# Side-chain changes in a minibinder against ribosomal protein S17e

The target was 30S ribosomal protein S17e: MGRIRSKDIKLLAFQLLATNKFTDNFEKNKILVEEMKLPLTKRMKNKVAGYVTRLVKNTQKVKDNISEDNFN

The starting design was a 90-residue minibinder: MEEEEEELLEMIEELIEKLEKLAKKKSRKTQEKVKAIIAAARAIIPIIRELRKRPGGKMKKEVRKAIRNRLKDAIEVLREAIEELEEEEE

The predicted pose of the binder on its target:
Amino acid sequence: MGRIRSKDIKLLAFQLLATNKFTDNFEKNKILVEEMKLPLTKRMKNKVAGYVTRLVKNTQKVKDNISEDNFN
Amino acid sequence: MEEEEEELLEMIEELIEKLEKLAKKKSRKTQEKVKAIIAAARAIIPIIRELRKRPGGKMKKEVRKAIRNRLKDAIEVLREAIEELEEEEE
């Protein structure tokens, strides 16, 4: 039970997403995750950054659809 | 398909309510973590509901997929957080 699981990465990514500091740029997000000094390996920190980046990109796709549809 | 997204949204709200009740029994540190998870899970909801209200708003396949994946991720995370808090009670 001391192993880091994929659900632990997703839980943390959601916690980080709430800060509203993350972008669709993986390299910037990786730096932000490193600054948080989490008790994770570098590999796991990179996975967290990847999930956060994907979440931001997915949200942006939905927002872009609103803007492009020229709603009446 | 769009009915499926609506069912996912309702499930998210139910899970959030349960998670909030469980978190009230926990430390302040745990409560802050739970608040962040809930805020992130809710972030997409008003955007999706706005899209559903607009007439003639056809969503691209990739947007529907992104919405579905984001909602399923939120549900999974909320359920896992509930399980973690329930295990801590014993």

Every structure and binding outcome described here was predicted by computation, not measured.

## A39L and A81R

The A39L/A81R mutant was predicted to be less able to bind than the starting design, which remained the incumbent. Binder A39 (helix 2) had only grazed target A18, and binder A81 (helix 3) target L11. The mutant could not be placed reliably, so crowding by either larger side chain was only a possible explanation.

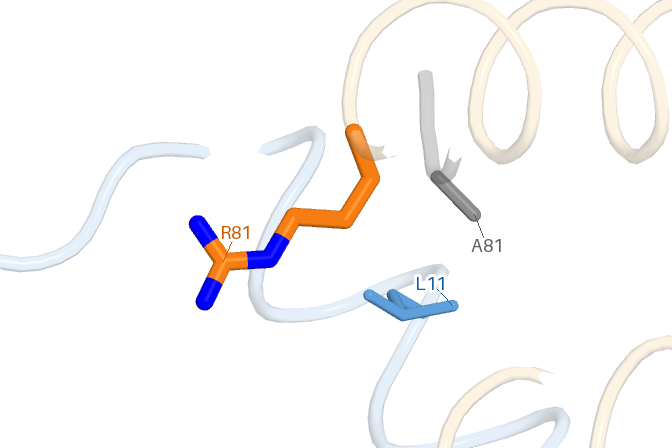
A81R near target L11, with the old side chain gray, the new one orange and target residues blue, as in all close-ups. Throughout, dashed lines are the polar contacts of just the one model drawn; some don't hold up in repeat predictions, and the text doesn't count them.

## A41K and E76D

For A41K with E76D, the predicted call was reduced binding. Binder A41 on helix 2 had brushed target F14, while E76 on helix 3 had formed a salt bridge with target K10. No dependable complex emerged. Lysine may have put charge against an aromatic ring, or the shorter aspartate may have fallen short of its partner.

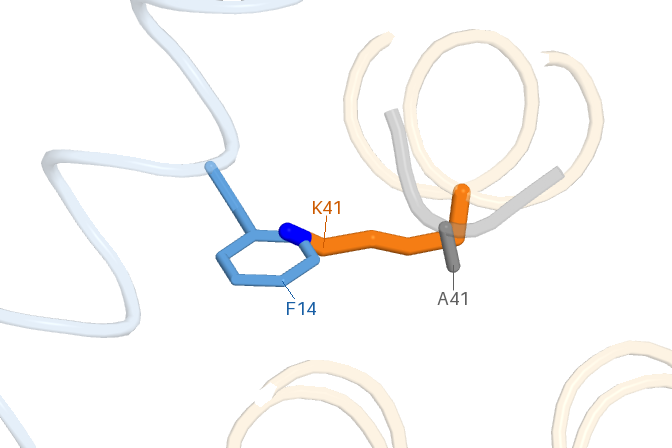
A41K near target F14, with the mutant laid onto the incumbent's pose.

## P55L, R70L, E80D and E84F

With P55L, R70L, E80D and E84F, predicted binding went down. Binder P55 on helix 2 had lacked a stable contact. On helix 3, R70 had rested on target F14, E80 had met target K7, and E84 had sat near the like-charged target D8. The mutant's binding mode was uncertain, and no single change could be blamed.

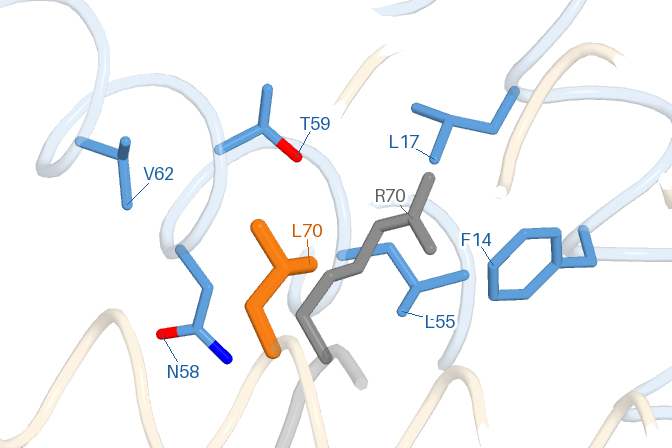
R70L among target F14, L17, L55, N58, T59 and V62.

## A41Q and E84H

According to the model, A41Q with E84H likely diminished binding. Histidine removed a binder acid near target D8, which might have eased repulsion, but the mutant found no convincing placement. Glutamine, like lysine before it, put a longer polar side chain beside target F14, a plausible cost that was not isolated.

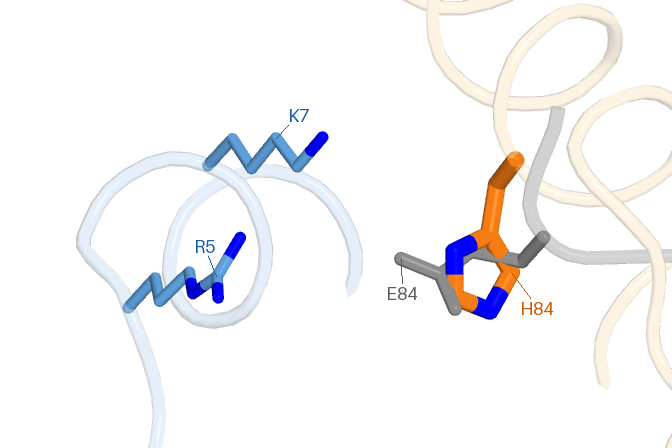
E84H near target R5 and K7.

## I47H and A81R

I47H with A81R was expected to leave the binder less able to engage the target. Binder I47 on helix 2 had lain against target V62 and K63, whose aliphatic surfaces may suit a polar imidazole poorly. Arginine near target L11 was again a suspect, and without a trustworthy pose the two explanations stayed open.

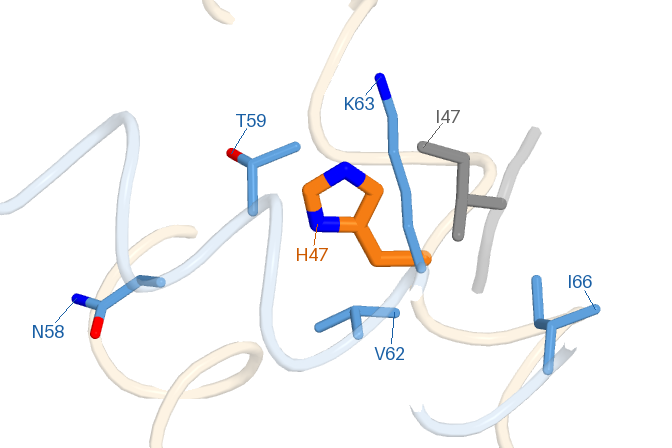
I47H near target V62, K63 and I66, overlaid on the incumbent's pose.

## R54I and E84L

The prediction for R54I with E84L was weaker binding. Binder R54 on helix 2 had contacted target F71, and binder E84 had lain near target D8 at the opposite end of the interface. Both changes traded charge for hydrocarbon. The mutant had no well-defined pose, so its contacts offered no explanation.

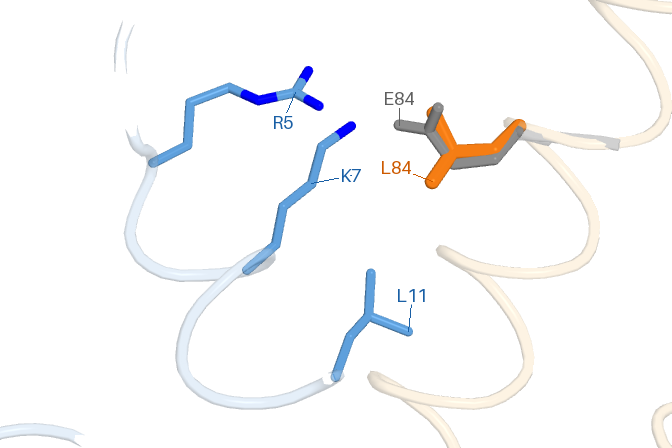
E84L near target R5, K7 and L11, overlaid on the incumbent's pose.

## A36L, R54V, A74L and E80W

Computed binding fell with A36L, R54V, A74L and E80W. Binder A36 on helix 2 had skimmed target F14, Q15 and A18, while binder R54, A74 and E80 had met target F71, F14 and K7, respectively. The mutant did not dock convincingly. Enlarging two alanines near target F14 may have prevented close approach.

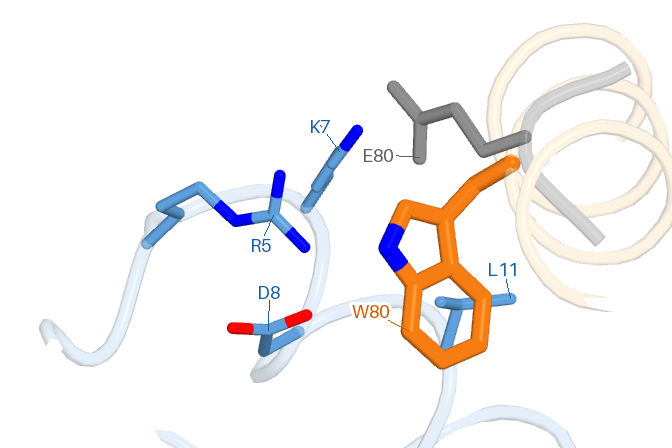
E80W near target R5, K7, D8 and L11, overlaid on the incumbent's pose.

## I47L and N69E

The model indicated that I47L with N69E likely enhanced binding, and this mutant became the incumbent. Binder L47 kept isoleucine's contacts with target V62 and K63 and also reached I66. On helix 3, where N69 had no steady partner, E69 formed a salt bridge with target R54. A better-fitting aliphatic shape, the new charge pair or both could have helped.

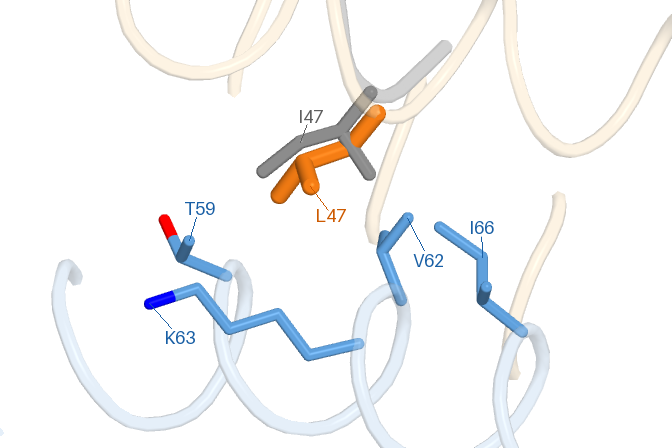
I47L among target T59, V62, K63 and I66.

## E80D and E87R

The E80D/E87R mutant was predicted to be about as able to bind as the incumbent and was not retained. Binder D80 still lay against target K7 and L11 but lost glutamate's salt bridge to K7, suggesting that this bridge mattered little. Position 87 on helix 3 made no consistent contact with either side chain.

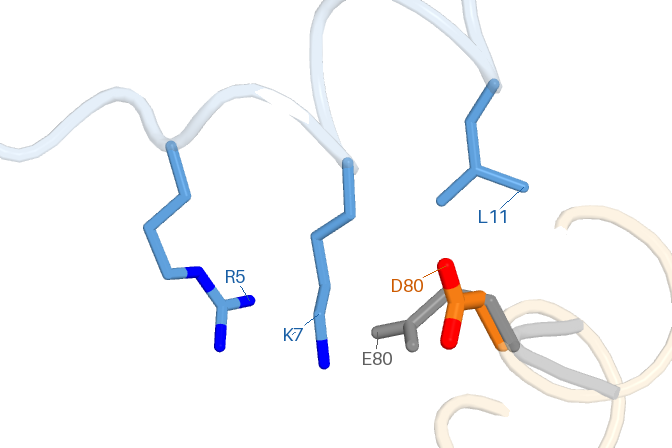
E80D near target R5, K7 and L11.

## A40W and L47H

For A40W with L47H, the predicted call was greatly reduced binding. Binder A40 on helix 2 had nestled against target F14 and L17, and binder L47 against target V62, K63 and I66. No reliable complex remained. Tryptophan may have been too bulky, and histidine again replaced an aliphatic contact at position 47.

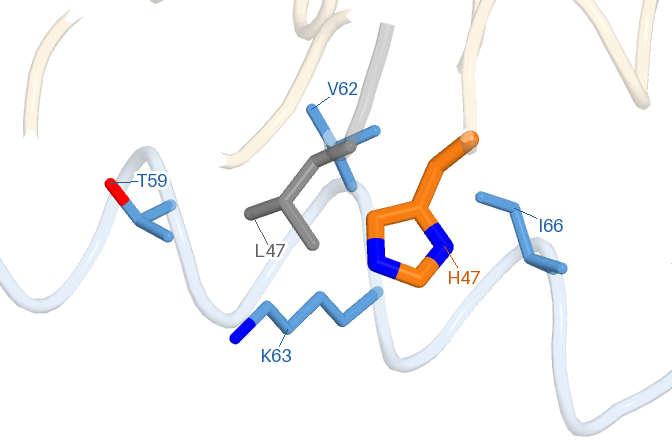
L47H among target T59, V62, K63 and I66.

## I67T and D73N

With I67T and D73N, both on helix 3, modelled binding dropped sharply. Binder I67 had covered target V62, while D73 had touched target F14 and hydrogen-bonded to target Y51. The mutant's position was unresolved. The smaller, polar threonine may have given up useful hydrophobic contact, although its effect could not be separated from that of the lost charge.

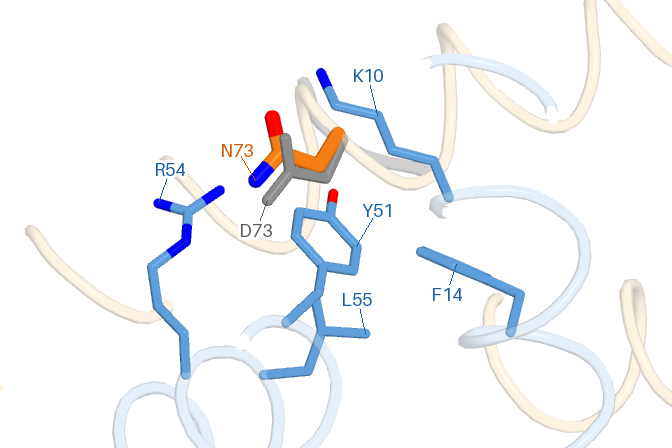
D73N near target F14, Y51, R54 and L55, overlaid on the incumbent's pose.

## K33M and A43Q

By the model's account, K33M with A43Q likely improved binding, and both helix 2 changes were carried forward. Binder M33 lay against target Q15, as lysine had. Unlike the unengaged alanine, Q43 touched target L17 and hydrogen-bonded to its backbone and to target N20, suggesting that a longer amide suited this edge. Elsewhere, binder R70 gained a hydrogen bond to target T59, D73 a contact with target L55, and E84 a salt bridge with target R5.

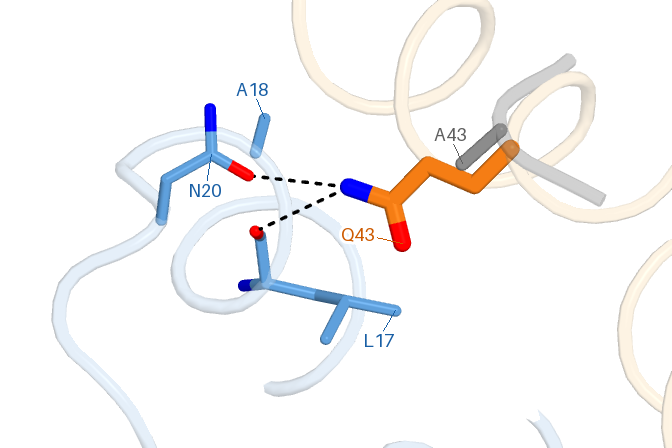
A43Q near target L17, A18 and N20.

## V63H and D73M

V63H with D73M was predicted to leave the binder less able to bind. On helix 3, H63 hydrogen-bonded to target N65 but lost valine's contact with target V62. Binder M73 still touched target Y51 and L55, but gave up the contact with target F14, the hydrogen bond to Y51 and a salt bridge to target R54. These losses, with others at target N58 and T59, apparently outweighed gains that included a bridge from binder E80 to target K10.

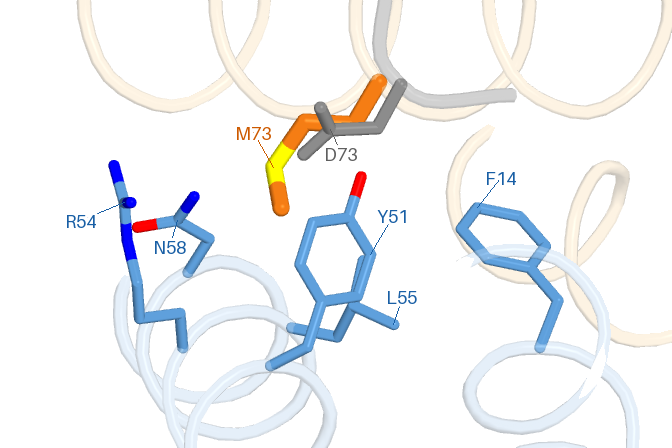
D73M among target F14, Y51, R54, L55 and N58.

## E69V and A81F

The prediction for E69V with A81F was much weaker binding. Binder E69 had by then been hydrogen-bonded to target N58, a bond that valine's side chain cannot make. Phenylalanine, like arginine earlier, added bulk where A81 had just reached target L11. Either could have contributed, but the mutant gave no credible pose to inspect.

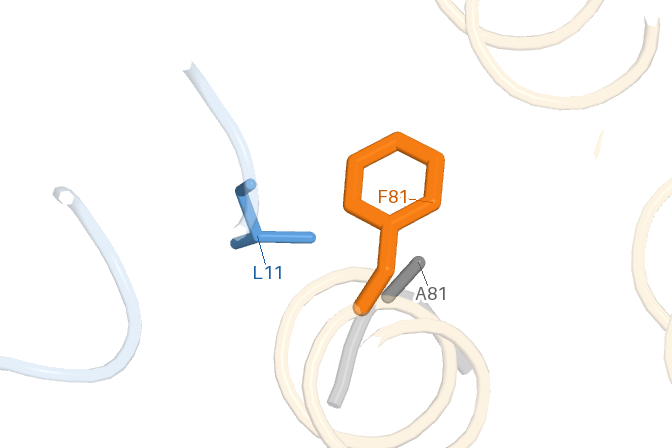
A81F near target L11, overlaid on the incumbent's pose.

## I37N, A39Y, R54Y and V77M

With I37N, A39Y, R54Y and V77M, predicted binding stayed roughly level, and the incumbent stood. Binder N37 added a hydrogen bond to the existing contact with target Q15, and Y39 settled on target A18 and bonded to target N20. Binder M77 preserved valine's contacts with target K10, L11 and F14. However, Y54 exchanged a salt bridge with target D69 for contact with target N70, and binder Q43 lost its packing against target L17. Gains and losses may have cancelled.

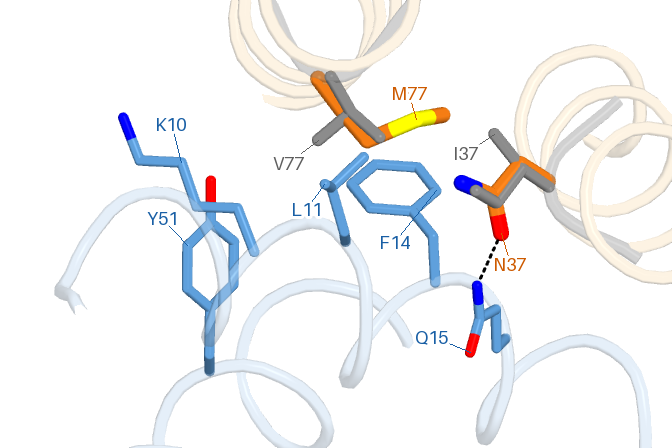
V77M and I37N with target K10, L11, F14, Q15 and Y51.

## L51A and R70L

The model suggested that L51A with R70L likely strengthened binding, and the mutant became the incumbent. Binder A51 on helix 2 still reached target I66. Binder L70 lay against target N58 and T59, replacing arginine's contacts with target F14 and L55 and its hydrogen bond to T59. Binder I44 shifted from target T59 and V62 to F14, while Q43 lost packing against target L17. Smaller side chains may have let the helices settle more favorably.

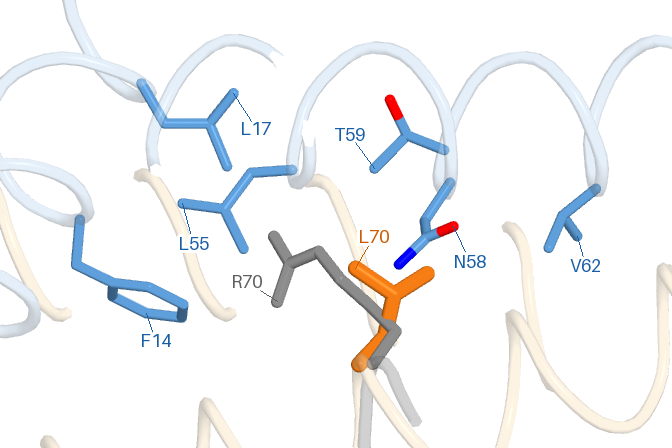
R70L among target F14, L17, L55, N58, T59 and V62.

## P55L and V63A

The P55L/V63A mutant was predicted to be better able to bind and was adopted. Where proline had made no lasting contact, binder L55 met target N65, I66 and D69. Binder A63 kept target N65 but released V62, while binder L47 gained contacts with target T59 and V62. Binder loop residue K58 formed a salt bridge with target D69 as binder R54 lost its packing there. Leucine plausibly extended the buried surface. Both P55L and R70L had appeared in an earlier rejected mutant, so accompanying changes evidently mattered.

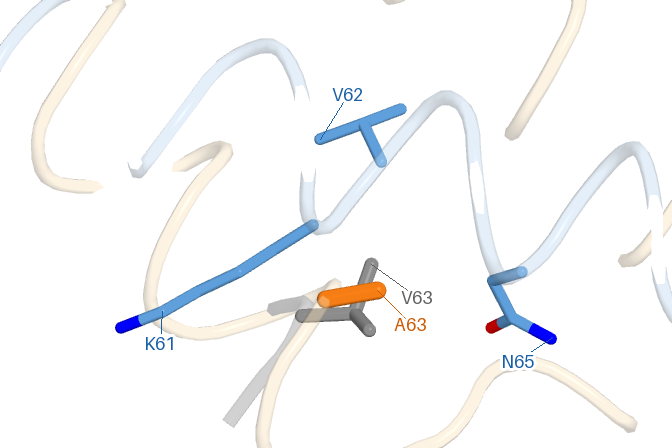
V63A near target K61, V62 and N65.

## K58R, D73N, E80D and E89L

For K58R, D73N, E80D and E89L, the predicted call was enhanced binding, and all were kept. Binder R58 preserved the bridge to target D69. Binder N73 stayed against target L55 without the hydrogen bond to target Y51, and D80 still touched target K7 but lost that salt bridge and the contact with target L11. Binder loop position 89 remained unengaged. These contacts did not explain the gain, although tolerance of D73N here pointed toward I67T in the earlier loss.

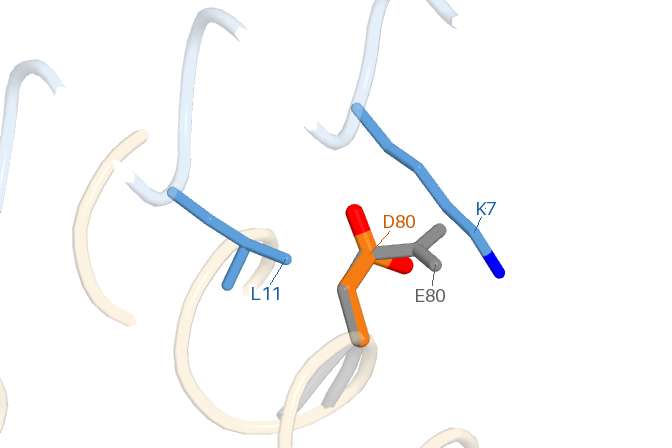
E80D near target K7 and L11.

## The final design

The last incumbent was the best overall and was predicted to bind far better than the start. It carried K33M, A43Q, I47L, L51A, P55L, K58R, V63A, N69E, R70L, D73N, E80D and E89L.

Its sequence was: MEEEEEELLEMIEELIEKLEKLAKKKSRKTQEMVKAIIAAARQIIPLIREARKRLGGRMKKEARKAIRELLKNAIEVLRDAIEELEEELE

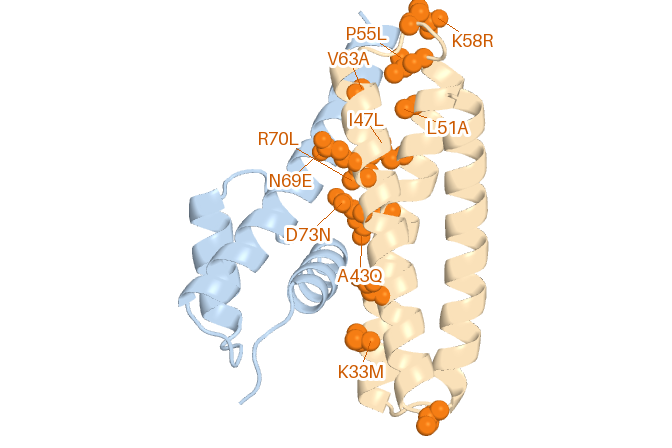
The final complex, with the target pale blue, the binder pale orange and side chains that differ from the start as orange spheres.

## What the target wants from a binder

The predictions favored a core of small and aliphatic side chains on helices 2 and 3. Binder I37, A40, A41, I44, A74 and V77 surrounded target F14. Binder L47, I67 and L70 covered the patch around target T59 and V62, while binder A51, L55 and A63 extended the interface over target N65 and I66.

Around this core, the predictions favored complementary polar groups: an amide at binder position 43 for target N20, and glutamate at 69 for target N58. Acids at binder 76 and 84 faced target K10, R5 and K7, while bases at binder 58 and 60 paired with target D69 and E68.

The predictions disfavored mutants that enlarged binder alanines 36, 40, 41, 74 or 81, or placed histidine at 47, threonine at 67 or valine at 69. Because every mutant combined changes, these preferences remained inferences. Additional hydrogen bonds did not reliably improve predicted binding, and preserving the close nonpolar fit appeared to matter more.